# Fifteen Questions Put to a Proteasome Binder

The target is a proteasome endopeptidase complex protein from Opisthokonta, possibly one domain of it. The proteasome is the cell's main machine for breaking down proteins. The binder is a minibinder of 70 residues.

Target sequence: MNGIQVDINHLKKGEVSLGTSIMAVTFDGGVILGADSRTTTGAYIANRVTDKLTRIDDKIWCCRSGSAADTQAVADIVQYHLELYTSQYGTPSIETAAAVFKTLTYENKDALSAGIIVAGYDDKKKKGEVYSIPLGGSVHKQKYAIAGSGSAFIYGYCDKNYRENMNKEETVEFVKHSLSQAIKWDGSSGGVIRLVILTESGVERLIFYPDEYENL

Starting binder sequence: HDDDDEDERYESFRKFIKELSKLFKKLFEDLKDDFKKFGGDEDEFNEFKRLFFDFMLSTMREAFRLFRRQ

The site on the target is mostly helical. One stretch runs from Ala69 to Tyr89 and mixes greasy residues (Ala73, Ile77, Leu84) with acidic ones (Asp70, Asp76, Glu83). Another runs from Val100 to Asn108. Loop residues at the edges include Lys12, Glu15, Ala111 and Leu112. The binder lays two helices on this surface: helix 1 carries residues such as Tyr10, Ile17 and Phe28, and helix 2 carries Phe53, Leu57, Phe64 and Arg68.

Nothing described here was made or tested in a laboratory: structures and binding effects alike are computed. Each mutant is compared with the current lead, which at first is the starting design.

## 1. p.Phe67Trp

What happens when Phe67, near the end of helix 2, becomes tryptophan? In the current lead this phenylalanine has no lasting contact with the target.

Result: The mutant ranks better and becomes the current lead. Trp67 now rests against the target's Ala69, Asp70 and Ala73. Nearby, the binder's Arg9 forms a salt bridge with target Glu15, and its Tyr10 hydrogen-bonds to target Asp76. The likely reason is size: the larger aromatic ring reaches a surface that phenylalanine misses.

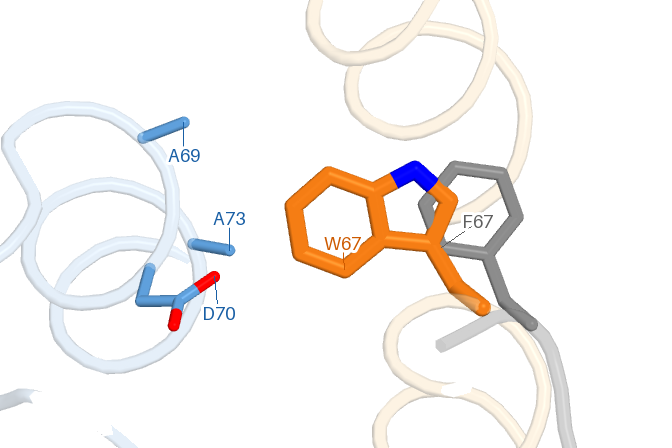
Close-up of p.Phe67Trp with target residues Ala69, Asp70 and Ala73; the old side chain is gray, the new one orange and the target's residues blue. The close-ups each come from a single predicted structure, whose polar contacts are dashed; only those that persist from model to model count as bonds in the text.

## 2. p.Leu57Thr with p.Arg65Gln

Can the middle of helix 2 be made more polar? Leu57 lies against the target's His81, Val100, Thr103 and Leu104. Arg65, two turns further on, only grazes target Asn108. The swaps bring in threonine and glutamine.

Result: This mutant ranks far worse, and the current lead stays. Thr57 keeps Thr103 and gains a hydrogen bond to His81, but loses Val100 and Leu104. Gln65 makes only slight contact with Glu107. A plausible cause is the loss of greasy surface at 57, though the two swaps are not tested apart.

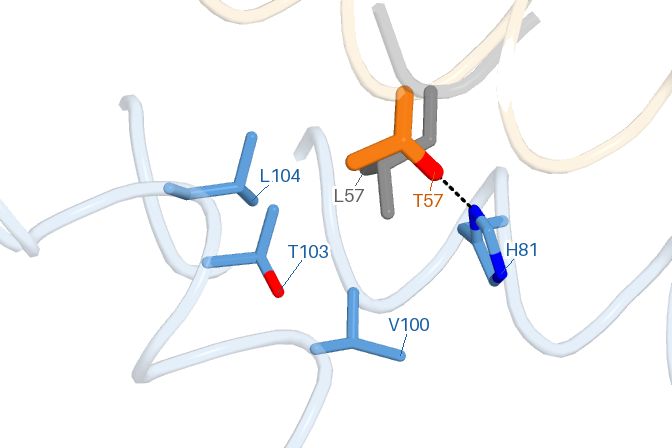
Close-up of p.Leu57Thr with target residues His81, Val100, Thr103 and Leu104.

## 3. p.Glu6Asp with p.Arg68Tyr

What do the charged residues at the site's edge contribute? Glu6, early in helix 1, sits against target Ala69 and Glu15, the latter carrying the same negative charge. Arg68, late in helix 2, forms a salt bridge with target Asp70, and its side chain hydrogen-bonds to the backbone of Ala111. The swaps shorten the first to aspartate and turn the second into tyrosine.

Result: The modelled interaction gets much weaker, so neither swap is kept. Tyr68 still touches Asp70 and adds Ala69, but the salt bridge and the hydrogen bond to Ala111 are gone. Asp6 has only a faint contact with Lys13. Tyrosine cannot replace arginine's positive charge, which probably matters beside Asp70; the share due to Asp6 is unknown.

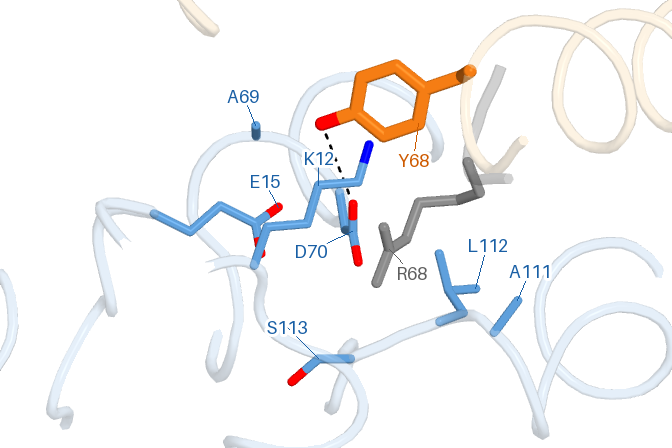
Close-up of p.Arg68Tyr with target residues Lys12, Glu15, Ala69, Asp70, Ala111, Leu112 and Ser113.

## 4. p.Asp2Gly, p.Lys18Arg and p.Phe52Val

How does the binder take three swaps spread along its length? Asp2 is in the leading loop and has no lasting target contact. Lys18, in helix 1, lies along target Tyr80. Phe52, in helix 2, presses on target Leu84. They become glycine, arginine and valine.

Result: The mutant falls far behind the current lead, which is retained. Arg18 still lies along Tyr80, and Gly2 touches nothing, as before. Val52 no longer holds Leu84, and Arg9 loses its salt bridge with Glu15. Valine is smaller than phenylalanine, which may explain the lost contact, but the trial does not isolate that swap.

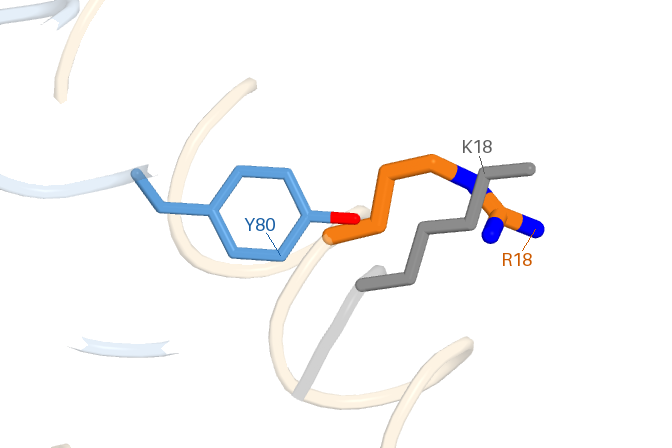
Close-up of p.Lys18Arg with target residue Tyr80.

## 5. p.Asp2Ser, p.Arg9Asp and p.Arg61Ser

Are two of the binder's arginines needed? Arg9, in helix 1, pairs with target Glu15 while sitting close to the like-charged Lys12. Arg61, in helix 2, lies against target Thr103, Leu104 and Glu107. Both are replaced, by aspartate and serine, while the loop residue Asp2, which has no lasting contact, becomes serine.

Result: The mutant ranks about level, and the current lead does not change. Ser61 hydrogen-bonds to Glu107 and Asn108, whereas Asp9 finds no lasting partner. Phe13 and Trp67 also lose some contacts. New polar contacts at 61 may offset losses elsewhere.

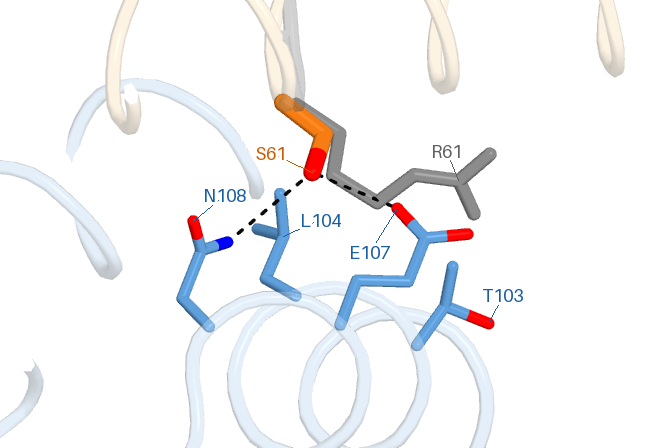
Close-up of p.Arg61Ser with target residues Thr103, Leu104, Glu107 and Asn108.

## 6. p.Tyr10His with p.Arg61Lys

Do closer relatives serve at these two positions? Tyr10, in helix 1, touches target Ala69, Gln72 and Ala73 and hydrogen-bonds to Asp76. Arg61 lies against Thr103, Leu104 and Glu107. The swaps are to histidine and lysine.

Result: There is little to choose between this mutant and the current lead, which stays in place. His10 keeps Ala69 and Gln72, and its side chain hydrogen-bonds to the backbone of Ala69, but Asp76 is lost. Lys61 keeps all three of arginine's contacts and adds a salt bridge with Glu107. Both replacements can still make polar contacts, which fits the small change.

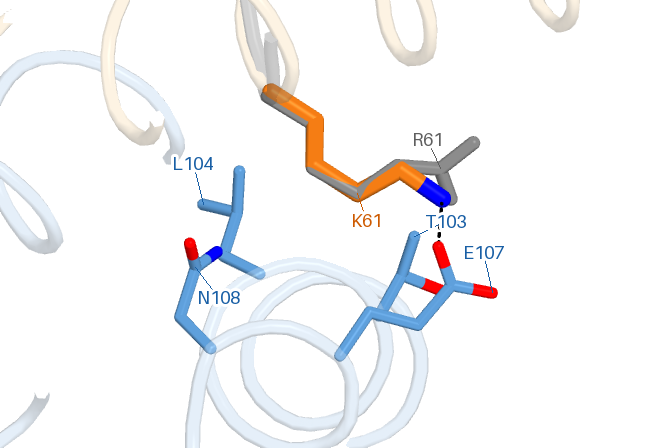
Close-up of p.Arg61Lys with target residues Thr103, Leu104, Glu107 and Asn108.

## 7. p.Tyr10Leu with p.Phe28Ala

What if two aromatic residues of helix 1 give way to aliphatic ones? Tyr10 has the contacts just described, including the hydrogen bond to Asp76. Phe28, near the helix's far end, sits on target Leu84 and Gln88.

Result: The mutant ranks worse, and both swaps are dropped. Leu10 keeps Ala69 and Gln72 but cannot hydrogen-bond to Asp76 through its side chain. Ala28 has only a slight contact with Leu84. Lost aromatic surface is a reasonable explanation, although the trial cannot say which position costs more.

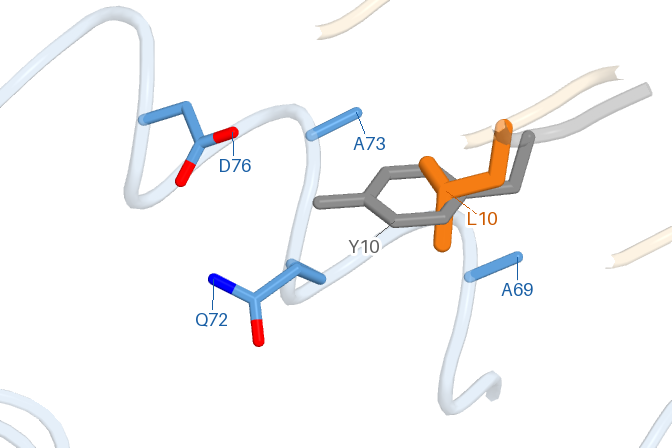
Close-up of p.Tyr10Leu with target residues Ala69, Gln72, Ala73 and Asp76.

## 8. p.Lys49Leu with p.Phe52Val

How does the start of helix 2 respond to two aliphatic side chains? Lys49 lies across target Gln88 and Tyr89, while Phe52 contacts Leu84.

Result: The predicted interaction becomes far weaker, and the current lead is kept. Leu49 only skims Gln88 and Tyr89, and Val52 again has no lasting contact with Leu84. Both side chains are shorter than those they replace, which probably costs reach. Valine at 52 has now appeared in two mutants that rank far worse, each time in company.

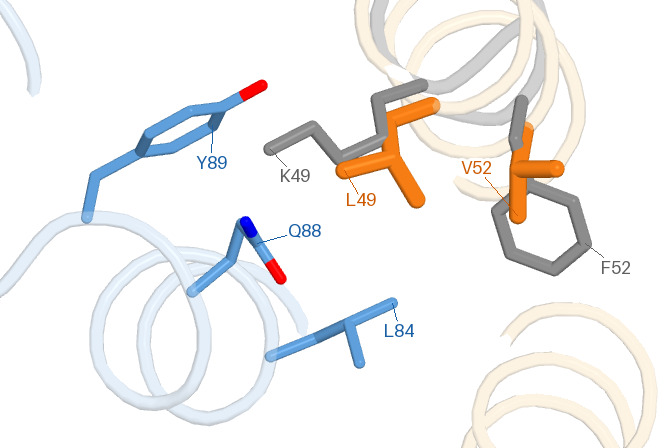
Close-up of p.Lys49Leu and p.Phe52Val with target residues Leu84, Gln88 and Tyr89.

## 9. p.Phe45Glu with p.Arg61Phe

Can position 61 hold a greasy ring? Arg61 still has its contacts with Thr103, Leu104 and Glu107. Phe45, at the start of helix 2, only brushes target Gln88. It becomes glutamate, while Arg61 becomes phenylalanine.

Result: The outcome is roughly a tie, so nothing is carried forward. Phe61 contacts Ile77, Leu104, Asn108 and Leu112, and Glu45 touches nothing lasting. Meanwhile Phe13 loses Ala73 and Ile77. The new greasy contacts are perhaps cancelled by those losses.

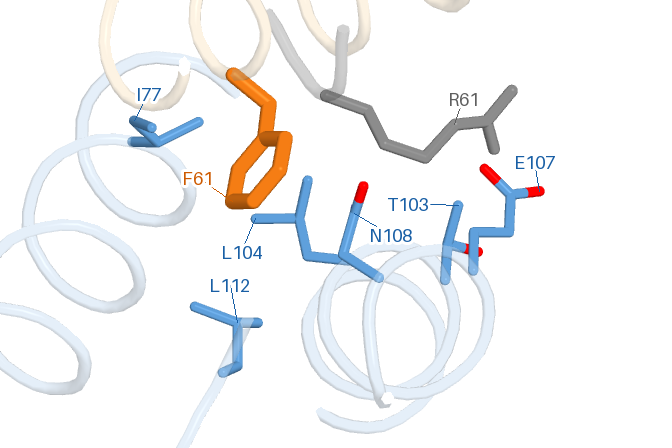
Close-up of p.Arg61Phe with target residues Ile77, Thr103, Leu104, Glu107, Asn108 and Leu112.

## 10. p.Asn46Asp with p.Arg61Asn

What does a short amide do at position 61? Arg61 is once more the residue replaced, giving up its contacts with Thr103, Leu104 and Glu107. Asn46, early in helix 2 and without a lasting target contact, becomes aspartate.

Result: The mutant ranks better, and both swaps enter the current lead. Asn61 keeps Leu104 and hydrogen-bonds to Glu107 and Asn108. The side chain of Arg65 now hydrogen-bonds to Asn108 and to the backbone of Glu107. Asp46 still touches nothing. A small polar residue seems to suit this polar patch, but Ser61 made similar hydrogen bonds in a mutant that only tied, so they may not be the whole story.

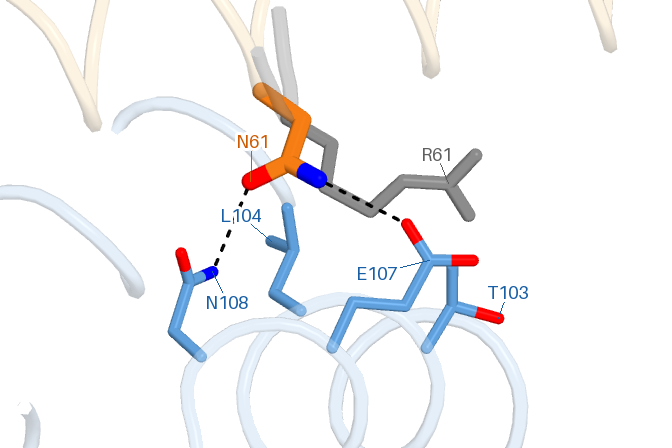
Close-up of p.Arg61Asn with target residues Thr103, Leu104, Glu107 and Asn108.

## 11. p.Phe13Tyr, p.Ile17Leu and p.Arg65Lys

Do three conservative swaps leave the interface intact? In helix 1, Phe13 sits on target Ala73 and Ile77, and Ile17 on Ile77 and Tyr80. In helix 2, Arg65 has its new hydrogen bonds to Asn108 and the Glu107 backbone.

Result: The mutant ranks far worse, and the current lead stands. Tyr13 loses Ile77, and Lys65 touches Asn108 without either hydrogen bond. Leu17 keeps its contacts and adds Asp76. Tyrosine's added polarity may be unwelcome beside Ile77, but the three effects cannot be separated.

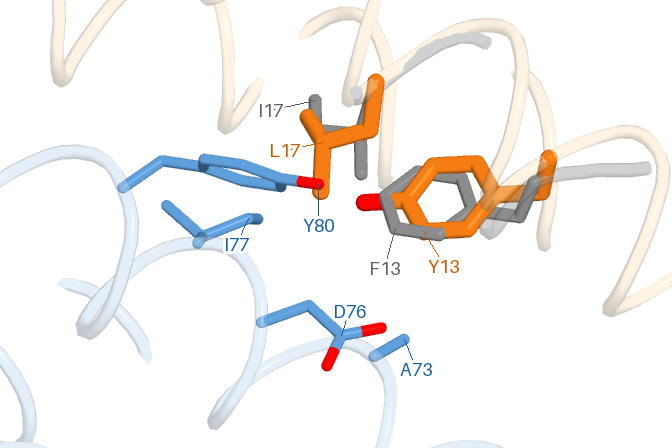
Close-up of p.Ile17Leu and p.Phe13Tyr with target residues Ala73, Asp76, Ile77 and Tyr80.

## 12. p.Ser21Leu

Is there room for a larger side chain midway along helix 1? Ser21 is small and sits against target Tyr80. Here it alone changes, to leucine.

Result: The modelled interaction weakens greatly, and serine stays. Leu21 still meets Tyr80, but neighbors lose ground: Ile17 lets go of Ile77, Phe28 of Leu84 and Lys49 of Gln88. The extra bulk probably crowds a tight spot.

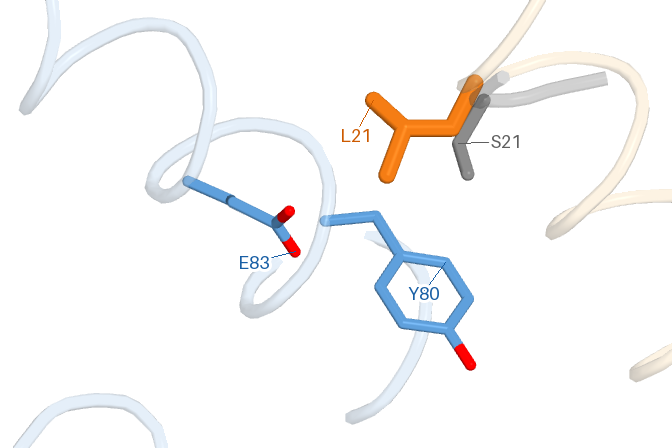
Close-up of p.Ser21Leu with target residues Tyr80 and Glu83.

## 13. p.Phe28Ile

Does position 28 need a ring, or merely a greasy side chain? Phe28 covers target Leu84 and Gln88, and isoleucine is the only swap.

Result: The mutant ranks worse, so phenylalanine is retained. Ile28 keeps Gln88 but loses Leu84, and Phe52 loses Leu84 as well. The binder's Lys25 moves onto Leu84, and its Glu29 hydrogen-bonds to Gln88, without making up the difference. Isoleucine is smaller and lacks the flat ring, which likely reduces coverage of Leu84.

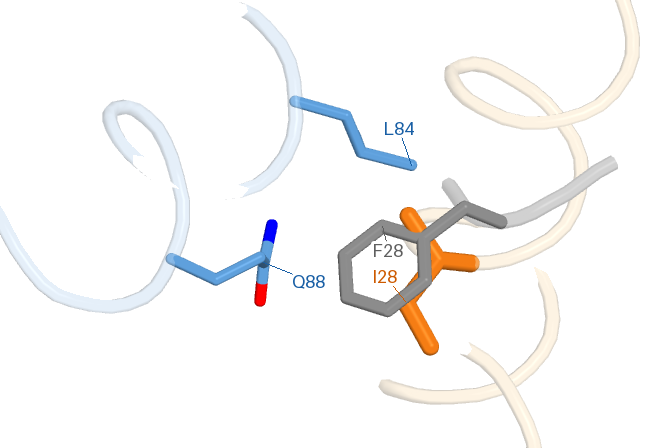
Close-up of p.Phe28Ile with target residues Leu84 and Gln88.

## 14. p.Arg50Lys, p.Phe53Leu and p.Ala63Val

Can a central ring in helix 2 be traded away? Phe53 touches target His81, Leu84, Tyr85, Gln88 and Tyr89. Arg50 only skims Tyr89, and Ala63 has no lasting target contact. They become leucine, lysine and valine.

Result: The mutant ranks better, and all three swaps join the current lead. Leu53 keeps every contact except Gln88, and its backbone hydrogen-bonds to His81. Asp46 now hydrogen-bonds to Tyr89, and Met56 reaches Tyr80 and His81. Leucine may fit because it stays greasy while taking less room, though no single swap can claim the gain.

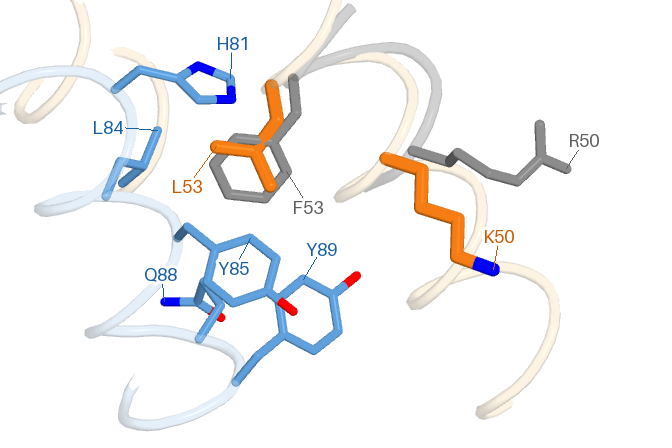
Close-up of p.Phe53Leu and p.Arg50Lys with target residues His81, Leu84, Tyr85, Gln88 and Tyr89.

## 15. p.Met56His, p.Thr59Leu and p.Arg65Lys

What follows when Met56 gives way to a polar ring? Met56, in helix 2, lies against target Tyr80, His81 and Leu84. Thr59 has no lasting target contact, and the side chain of Arg65 hydrogen-bonds to the Glu107 backbone. The swaps are to histidine, leucine and lysine.

Result: The mutant ranks worse, and none of the three is kept. His56 hydrogen-bonds to His81 and keeps Leu84 but loses Tyr80. Lys65 again contacts Asn108 without arginine's hydrogen bond, and Glu6 loses its contacts with Glu15 and Ala69. Histidine is more polar than methionine, a possible drawback here, but the swaps are not tested singly.

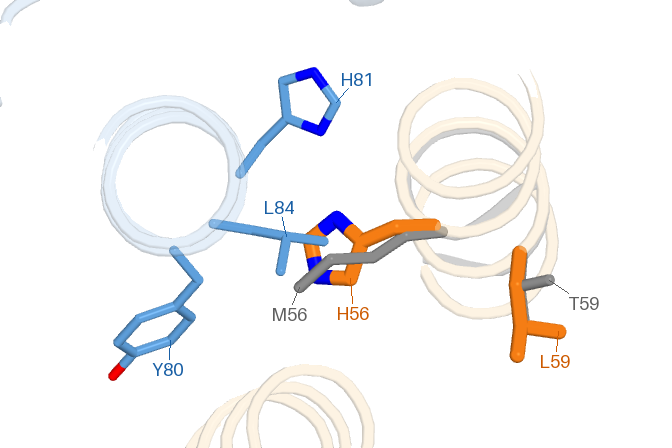
Close-up of p.Met56His and p.Thr59Leu with target residues Tyr80, His81 and Leu84.

## The best design

The overall best is the mutant from question 14. It carries p.Asn46Asp, p.Arg50Lys, p.Phe53Leu, p.Arg61Asn, p.Ala63Val and p.Phe67Trp, and it ranks far better than the starting design, with a confidently predicted interface.

Final binder sequence: HDDDDEDERYESFRKFIKELSKLFKKLFEDLKDDFKKFGGDEDEFDEFKKLFLDFMLSTMNEVFRLWRRQ

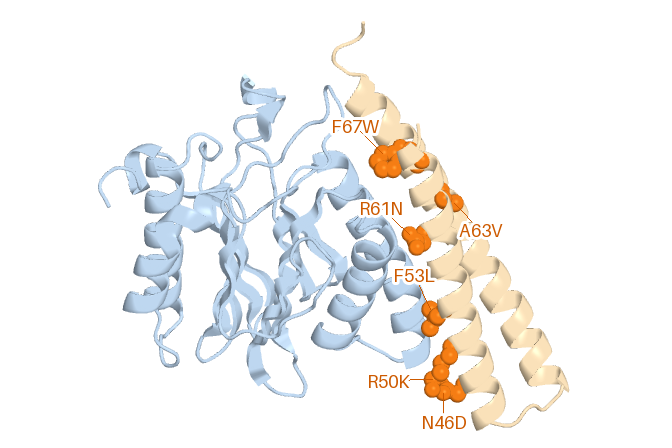
The whole final complex, with the target pale blue, the binder pale orange and the side chains that differ from the start shown as orange spheres.

## What this target wants from a binder

The predictions favor a greasy core across the target's Ala73, Ile77, Tyr80, His81 and Leu84, supplied by Phe13, Ile17, Phe28, Phe52, Leu53, Met56, Leu57 and Phe64. The clearest evidence is at 28, where isoleucine alone ranks worse; alanine there also loses, alongside another swap. Valine at 52, threonine at 57 and histidine at 56 all appear in losing mutants, but never alone. Greasy does not always mean aromatic: leucine at 53 belongs to a winning set.

Size matters too. Tryptophan at 67 helps by itself, whereas leucine in place of Ser21 does serious harm by itself, so the predictions favor a small residue facing Tyr80 at that point.

At the edges, polar chemistry seems useful. Arg68 matches Asp70, and its one replacement, tyrosine, ranks far worse in a paired test. Arg65 looks preferable to lysine or glutamine, though only from combined swaps. Position 61 is forgiving: serine, lysine and phenylalanine roughly tie with arginine, while asparagine ranks better together with Asp46. The Arg9 salt bridge to Glu15 looks dispensable, since a mutant without it ties and the final design lacks it.

What the predictions advise against is shrinking the greasy side chains over Leu84, adding bulk at 21, or giving up the positive charge beside Asp70.